An antibody Fv against Mediator subunit 20

The surface this binder covers is a patchwork of helix, strand and loop, where lysines and an arginine lie among nonpolar and polar side chains and a few acids. It belongs to Mediator of RNA polymerase II transcription subunit 20 (mdt-20) from Caenorhabditis briggsae.

Target sequence: MGVSWVFEAEQTAKSVERILEGIGAELMGQFQVDVIPYNPATPSTDYATNIVMHHSKCPQSTFSICPKTDFRVSPKAVCDRGFDLILGKLAGGLVIDNAGKIEINGNEYNIHSDWTVRVGTATQGTTVKGVVVEVEYDPTVIIVQCREMMAEFIKQVFNKYHETQPEIFKITEKPERYSTLDTMWQYLQIAAKLRKKT

Starting antibody Fv: VH: EVQLVQSGAEVKKPGATVKISCKVSGYTFTDYYMNWVQQAPGKGLEWMGWVDPEDGETDVAEKFQGRVTITADTSTDTAYMELSSLRSEDTAVYYCATDLYYWGSYFDYWGQGTTVTVSS VL: DIQMTQSPSSLSASVGDRVTITCKASQSISSYVDWYQQKPGKAPKLLIYAASSLQSGVPSRFSGSGSGTDFTFTISSLQPEDIATYYCQQSYSEPYTFGGGTKVEIK

Folding the sequences together gives this model.
Amino acid sequence: MGVSWVFEAEQTAKSVERILEGIGAELMGQFQVDVIPYNPATPSTDYATNIVMHHSKCPQSTFSICPKTDFRVSPKAVCDRGFDLILGKLAGGLVIDNAGKIEINGNEYNIHSDWTVRVGTATQGTTVKGVVVEVEYDPTVIIVQCREMMAEFIKQVFNKYHETQPEIFKITEKPERYSTLDTMWQYLQIAAKLRKKT
Amino acid sequence: EVQLVQSGAEVKKPGATVKISCKVSGYTFTDYYMNWVQQAPGKGLEWMGWVDPEDGETDVAEKFQGRVTITADTSTDTAYMELSSLRSEDTAVYYCATDLYYWGSYFDYWGQGTTVTVSS
Amino acid sequence: DIQMTQSPSSLSASVGDRVTITCKASQSISSYVDWYQQKPGKAPKLLIYAASSLQSGVPSRFSGSGSGTDFTFTISSLQPEDIATYYCQQSYSEPYTFGGGTKVEIK
């Protein structure tokens, strides 16, 4: 339950994992994130695409975002596990887009107890779309307390990716408490880009 | 009301460069990709690439790599497509188009088109 | 690259006729097909997105169907203002590709 920095890696998942193992990271288990679009059943200015997401670290939660302009103005909610069933029963409202679904599956590592690093392969159906890395600093939920340290960690471990901070780190009106929904916004943005790549 | 307004028609000689502008109003420019599409005379539509106005990231279709530069200026809400080393087969109408449907890439708003004529 | 094979390349029909245009994708693209209308000298106009969803403000005589590789666009009752070239486009993956177009004329 800390601050996360999520990015796309250019290397394979195996290559990223070798880097982590080389610095003494301990394998803690598997993780999964899924990103599931629900589209309007009929054309309307009253309905928008709803992106429903799950993170295996939060097994009791369903995350929902209607992405519009930016994070601050996008309607969003954290719901219980039953939310997906409710969406499936809303006749004439939203229809699940299974083909647009992005799944991220991989392994979770711990480094010096404070750092959790998740390395996953993103797929759409049977097609590999890329490699996603989540770096979580566990001890705080305050972005300004850790964002420079996180950039230095990413630089020391990977020697790249640290120069492009997540959008969520740049929001000055953010109330400074980081939540899991902020992490899911990062996954949403990366999945949307990966979805559109060959 | 969403509007994409492109710069006017251009006549160029082979080997020259053309830069087409696409000024946006009616939505937040930095939230969505701006795409460019070529339509040669009597031909269909061909996707050229996009720019993400938020950070300047671009992708250009393989056919156009090396000759096309796609950029965005967030101070003026204007996207640009620059095509260099012009050839006669580059004579076409060029469109900017955006996709406000976050997950797909269908083009619901188009500029009016800019005709580029390449002749000696 | 995903190829979109559109047929026919042209057709002539009478006002009131049912018009059908097809697109076939070179691989499965789920429902990621969009249909555009382009009148001479104008930019394309989106009519149908996600194979079957009608864009706001588009008359109900236009419809689309299909999933996987085979897609159909239908004008239920052709009107004089429907004279145009129609294009399908796949939005599944880059590079986004268009069908060759279907020119629709009135007899």

Every structure and binding outcome here is a computer model's prediction, not a measurement. Numbering is sequential along each chain shown. Antibody residues are marked heavy-chain or light-chain, and all others belong to the target. Each variant is made from the template, the best design so far. At first that is the starting Fv, which the model cannot place reliably on the target.

What happens if heavy-chain S105D adds an acid to CDR-H3 while light-chain E94T removes one from CDR-L3?

Result: The calculation is indifferent, and the template stays. The Fv still has no dependable placement, so there are no contacts to interpret.

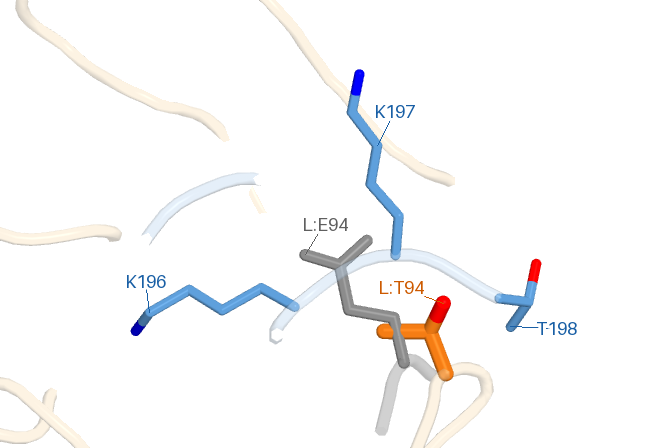
Light-chain E94T with target Lys196, Lys197 and Thr198; close-ups show the old side chain in gray, the new in orange and the target in blue. In every panel, a dashed line is a polar contact in that particular model; only those that persist from model to model count as bonds in the text.

Suppose light-chain E94T is paired instead with light-chain S91D, moving the acid within CDR-L3?

Result: The variant is level by the score and is set aside. How it would sit on the target remains unresolved.

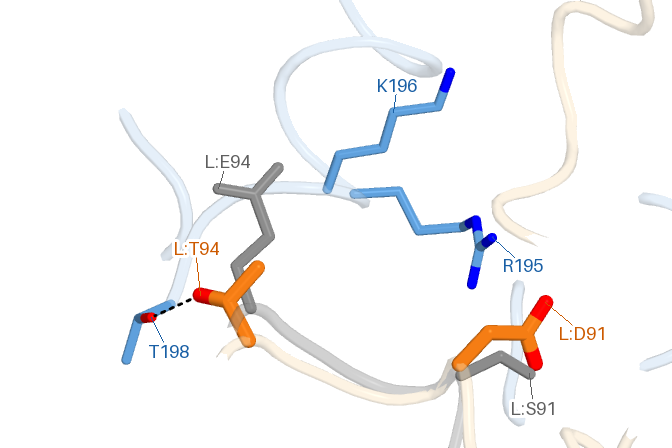
Light-chain E94T and S91D with target Arg195, Lys196 and Thr198.

And if light-chain E94T comes with heavy-chain T98R, at the base of CDR-H3?

Result: This pair is favored by the calculation and becomes the template. The Fv now takes a defined position, with light-chain Thr94 lying against Lys196 and hydrogen-bonding to its backbone and to Thr198. A short hydroxyl side chain suits the accessible backbone at the target's chain end. Heavy-chain Arg98 makes no lasting target contact, yet the threonine was not enough in the earlier pairings, so the arginine may help indirectly, perhaps by shaping CDR-H3.

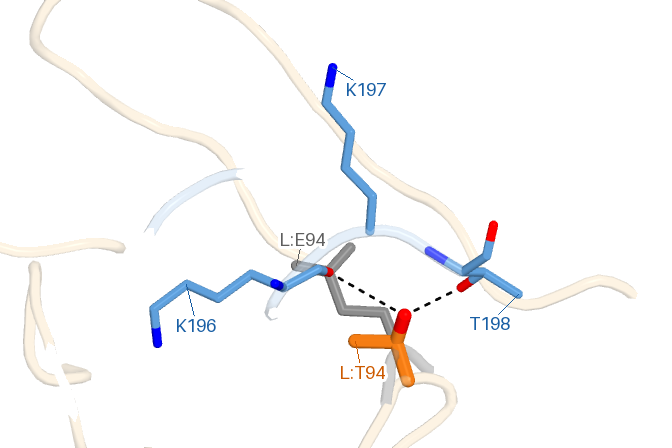
Light-chain E94T with target Lys196, Lys197 and Thr198.

What comes of removing a CDR-H3 hydroxyl with heavy-chain Y102F, alongside light-chain A50D in CDR-L2?

Result: The combination is expected to help, and both replacements carry forward. Heavy-chain Tyr102 rested against Pro67, Trp185 and Leu188; phenylalanine trades Trp185 for Gln189, a reasonable fit to a largely nonpolar patch. Heavy-chain Tyr33 now meets Lys193, while heavy-chain Asp31 loses its hydrogen bond to Thr69. Light-chain position 50 has no regular target partner in either form, but neither replacement can take sole credit.

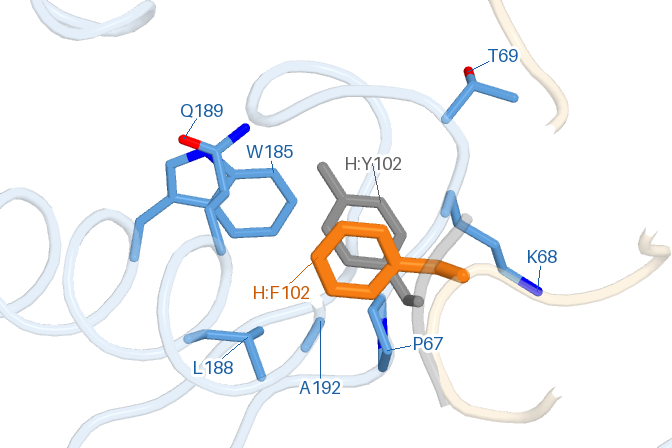
Heavy-chain Y102F with target Pro67, Trp185, Leu188 and Q189's surroundings.

How does exchanging three tyrosines play out, through heavy-chain Y101Q and light-chain Y92E and Y96Q?

Result: It is about even by the score, so the template stands. Light-chain Glu92 keeps the tyrosine's contact with Ala99, shifts its hydrogen bond to the Gly100 backbone and forms a salt bridge with Arg195. However, it approaches the like charge of Asp97, which light-chain Ser30 and Tyr32 release. Gains and losses plausibly cancel. The other replaced tyrosines only grazed Lys196.

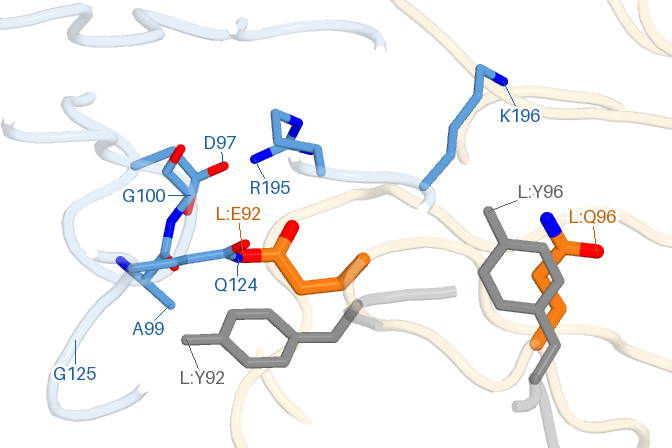
Light-chain Y92E and Y96Q with target Asp97, Ala99, Gly100, Arg195 and Lys196.

What does a proline do in CDR-H3, as heavy-chain Y101P alone?

Result: The calculation sees little difference, and the proline is not kept. Tyrosine skimmed Lys196, and proline skims Lys196 and Thr69, suggesting that the aromatic ring contributes little. Heavy-chain Ser105 moves its hydrogen bond from Lys196 to Arg195.

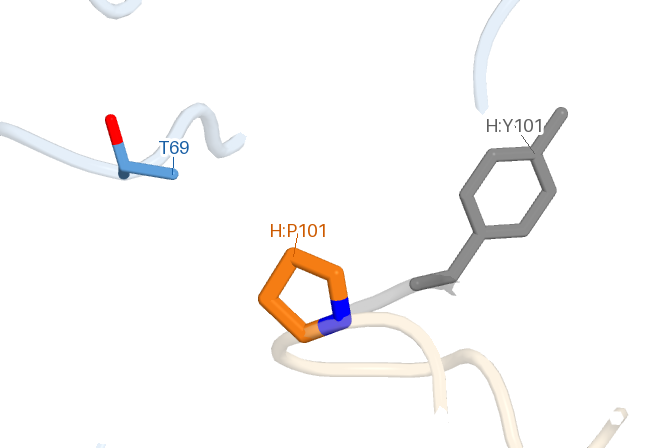
Heavy-chain Y101P with target Thr69.

What if heavy-chain D99E lengthens a CDR-H3 acid, while heavy-chain R98T and light-chain D50A restore starting residues?

Result: The variant is inferior by the score and is dropped. Heavy-chain Glu99 preserves the aspartate's salt bridge with Lys196, but heavy-chain Trp50 and Ser105 lose their hold on that lysine. Neither reverted position engages the target steadily. The longer acid may displace Lys196, or losing the arginine may unsettle the loop; this variant cannot separate the effects.

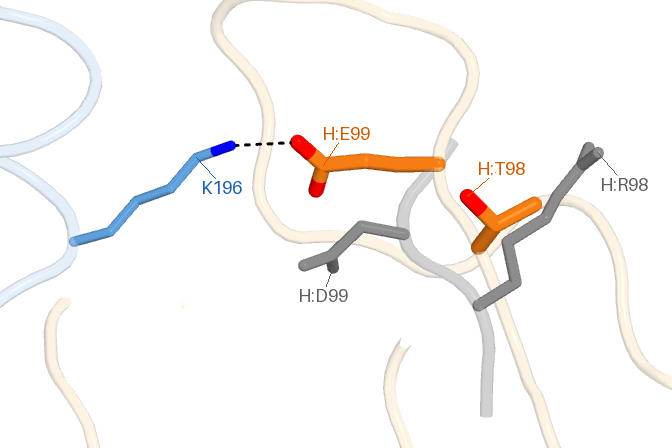
Heavy-chain D99E and R98T with target Lys196.

How do the neighboring heavy-chain replacements Y101T and F102Y fare?

Result: Together they are expected to hurt, and the template is retained. Heavy-chain position 101 remains marginal. Heavy-chain Tyr102 keeps Pro67 but exchanges Leu188 and Gln189 for Trp185 and Ala192. Heavy-chain Asp31 nears the like-charged Glu167, heavy-chain Tyr33 leaves Lys193, and light-chain Thr94 loses its bond to the Thr198 backbone. This wider shift may cost more than new contacts at Thr69 repay.

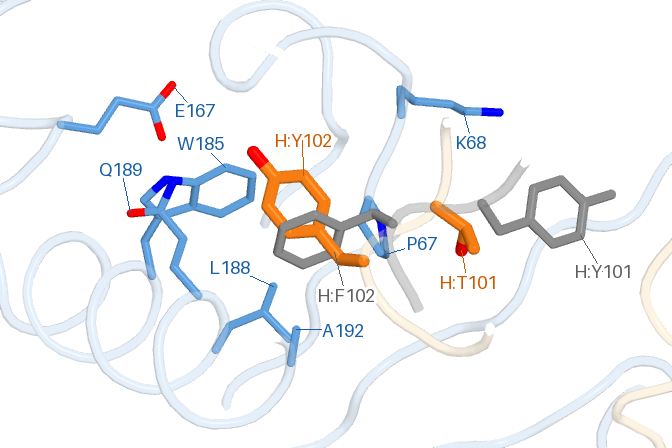
Heavy-chain F102Y and Y101T with target Pro67, Glu167, Trp185, Leu188, Gln189 and Ala192.

What about heavy-chain F102Y with heavy-chain D31Y in CDR-H1?

Result: This pair is strongly disfavored by the calculation and is discarded. In the template, heavy-chain Asp31 just brushes Thr69 and heavy-chain Phe102 sits against Pro67, Leu188 and Gln189. The variant cannot be placed reliably, so crowding by the new CDR-H1 ring is only a guess.

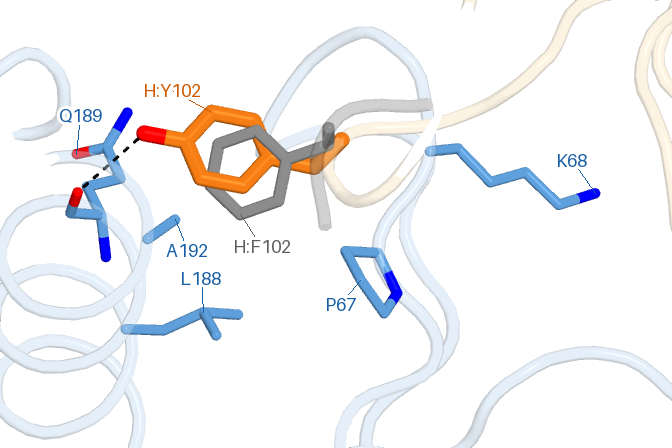
Heavy-chain F102Y with target Pro67, Lys68, Leu188, Gln189 and Ala192.

What follows from changing charges in three loops, with heavy-chain E54R and L100R and light-chain S93D?

Result: The variant is far superior by the score and becomes the template. In CDR-H2, heavy-chain Glu54 had no steady partner, whereas arginine forms a salt bridge with Glu167. Light-chain Ser93 only grazed Arg195, whereas aspartate pairs with Lys129. Heavy-chain Arg100, replacing an unengaged leucine, hydrogen-bonds to Lys196 through its own backbone. Heavy-chain Asp31 and Trp103 also gain hydrogen bonds, to Thr69 and the Gly100 backbone respectively. Better charge matching is a likely contributor, though the credit belongs to the set.

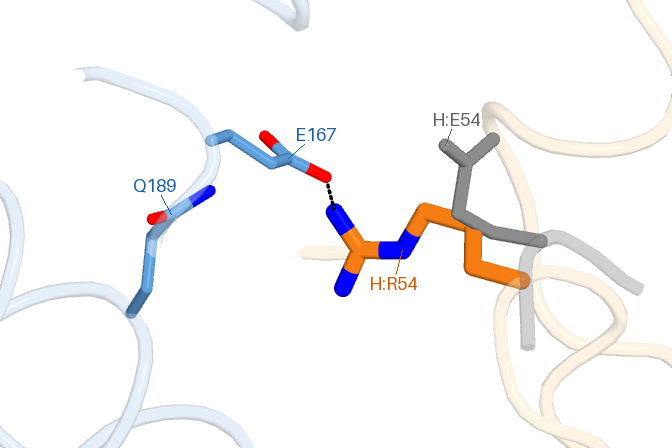
Heavy-chain E54R with target Glu167 and Gln189.

Where does heavy-chain D59K in CDR-H2 lead, when joined by light-chain S30I and Y92W?

Result: These are expected to hurt badly, and none is kept. The model no longer settles on a binding position. In the template all three sites make hydrogen bonds: heavy-chain Asp59 to Thr198, light-chain Ser30 to Asp97, and light-chain Tyr92 to Gln124 and the Ala99 backbone. A lysine facing the target's lysine-rich tail may be repelled, but that change is not isolated.

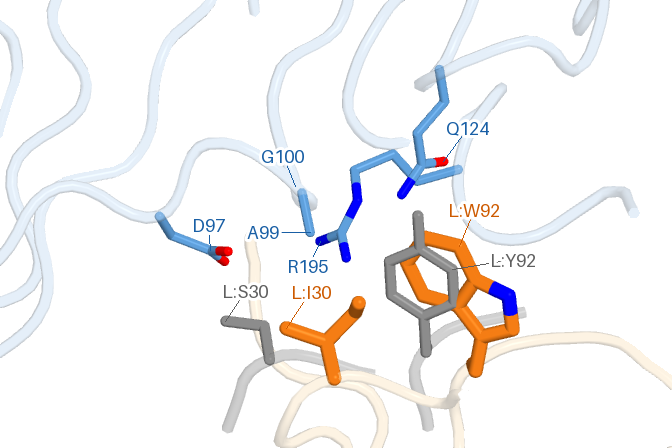
Light-chain Y92W and S30I with target Asp97, Ala99, Gly100, Gln124 and Arg195.

What is the net effect of heavy-chain R100L, F102Y and S105D with light-chain D50A and D93E?

Result: The set is favored by the calculation, and all five enter the template. Heavy-chain Ser105 offered Lys196 a hydrogen bond; aspartate forms salt bridges with Arg195 and Lys196. Heavy-chain Tyr102 gives up Trp185 and Leu188 but meets Ala192 and hydrogen-bonds to Gln189, and light-chain Tyr96 bonds to Lys196. Against this, heavy-chain Leu100 lacks the backbone bond to Lys196, light-chain Glu93 loses Lys129, and heavy-chain Arg54 loses Glu167. The new acid beside adjacent basic residues may outweigh those losses, although it did not rescue the starting Fv.

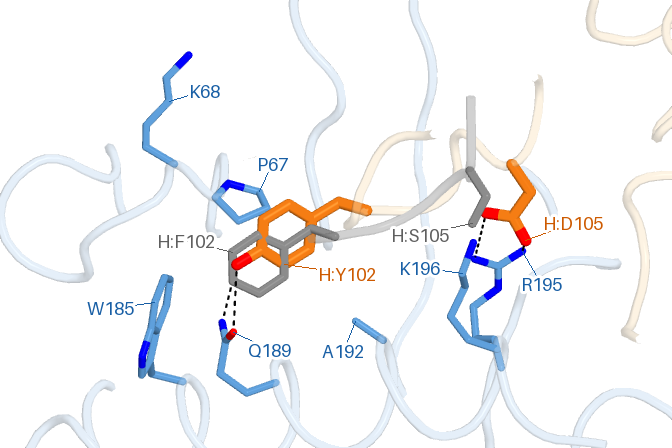
Heavy-chain F102Y and S105D with target Pro67, Gln189, Ala192, Arg195 and Lys196.

How does CDR-H3 respond to heavy-chain Y101P plus the larger ring of heavy-chain Y106W?

Result: No real change is predicted, and the template holds. Heavy-chain Trp106 reaches Tyr47, which the tyrosine did not, and heavy-chain Leu100 joins it, while the proline stays peripheral. Heavy-chain Asp31 loses its bond to Thr69 and light-chain Tyr32 leaves Ala99, perhaps offsetting the added packing.

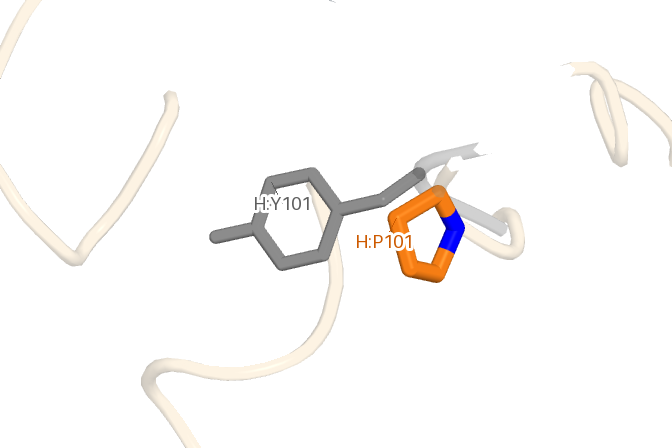
Heavy-chain Y101P, with no target residue near enough to draw.

What if heavy-chain L100R and light-chain E93D return, accompanied by heavy-chain G104S?

Result: The variant is slightly superior by the score and takes over as template. Light-chain Glu93 only brushed Thr127, while the shorter aspartate recovers the Lys129 salt bridge, suggesting that reach matters as well as charge. Beside it, light-chain Tyr92 bonds to the Ala99 backbone and light-chain Thr94 settles against Lys196. Heavy-chain Arg100 and Ser104 make only glancing contact, with Lys196 and Thr49 respectively, and their share is unclear.

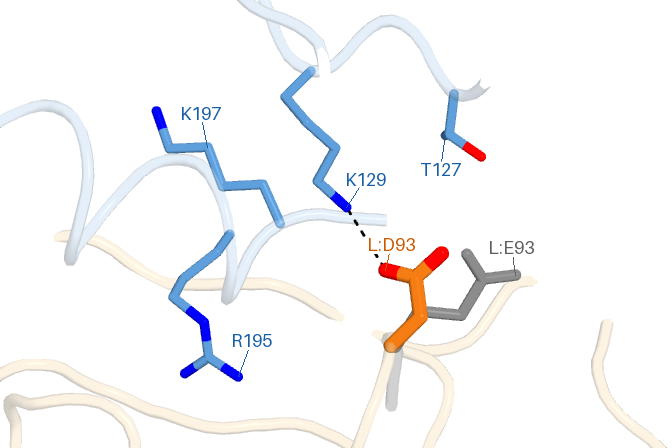
Light-chain E93D with target Thr127, Lys129, Arg195 and Lys197.

What does a framework replacement, heavy-chain V60Y, do together with heavy-chain Y101T?

Result: The calculation has no clear preference, so neither is adopted. Heavy-chain position 60 stays out of the interface, and threonine skims Ala192 just as tyrosine did.

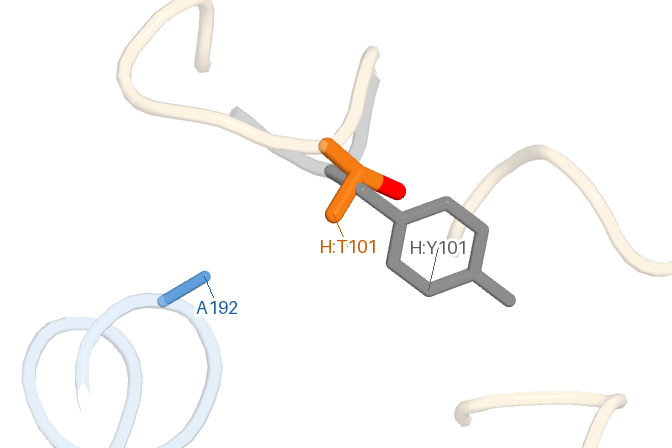
Heavy-chain Y101T with target Ala192.

And heavy-chain V60Y and Y101P combined with light-chain Y92W?

Result: The variant roughly ties with the template, which stays. Light-chain Trp92 still lies against Ala99 and Gln124 but lacks the tyrosine's hydrogen bonds. New bonds from heavy-chain Arg54, Arg100 and Ser104 may compensate. Tolerance of tryptophan here suggests that its earlier companions, heavy-chain D59K or light-chain S30I, mattered more to that steep decline, though the templates differ.

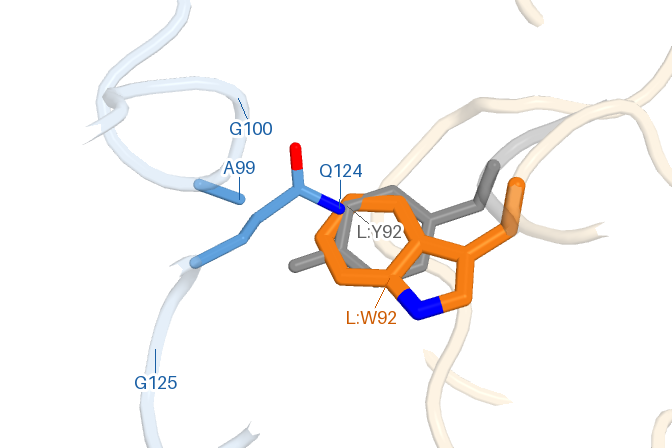
Light-chain Y92W with target Ala99, Gly100, Gln124 and Gly125.

The best design overall is therefore the template carrying heavy-chain E54R, T98R, L100R, G104S and S105D with light-chain S93D and E94T. It is far superior to the start by the score, and its interface is modelled with confidence.

Final sequence: VH: EVQLVQSGAEVKKPGATVKISCKVSGYTFTDYYMNWVQQAPGKGLEWMGWVDPRDGETDVAEKFQGRVTITADTSTDTAYMELSSLRSEDTAVYYCARDRYYWSDYFDYWGQGTTVTVSS VL: DIQMTQSPSSLSASVGDRVTITCKASQSISSYVDWYQQKPGKAPKLLIYAASSLQSGVPSRFSGSGSGTDFTFTISSLQPEDIATYYCQQSYDTPYTFGGGTKVEIK

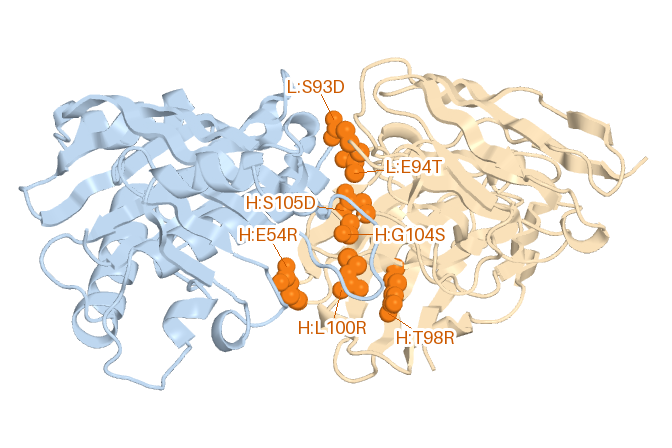
The whole final complex, with the target in pale blue, the binder in pale orange and side chains that differ from the start as orange spheres.

What, then, does this target want? The predictions favor acids arranged around its basic end. Heavy-chain Asp99 and Asp105 meet Lys196, the latter also reaching Arg195. Heavy-chain Asp52, Asp55 and Glu57 surround Lys193, with the glutamate extending to Lys197. Lys129 pairs with aspartate at light-chain position 93, where glutamate misses it. The tail through Thr198 is matched by short hydrogen-bonding side chains, light-chain Thr94 and heavy-chain Asp59.

Aromatic rings supply much of the modelled packing. Heavy-chain Trp103, never varied, nestles among Val35, Pro37, Ile51, Leu188 and Ala191. Heavy-chain Tyr33 and Trp50 lie along Lys196, and light-chain Tyr32 and Tyr92 cover the patch around Asp97, Ala99 and Gln124. Heavy-chain position 102 puts a ring against Pro67, with both phenylalanine and tyrosine appearing in favored variants.

The predictions also favor keeping heavy-chain Arg98 despite its lack of a target partner, while heavy-chain positions 60 and 101 appear permissive. They counsel against a lysine at heavy-chain position 59, a longer acid at heavy-chain position 99, a bulky ring at heavy-chain position 31 and a nonpolar side chain at light-chain position 30. Each warning is provisional, because each of those replacements appears only in company with others.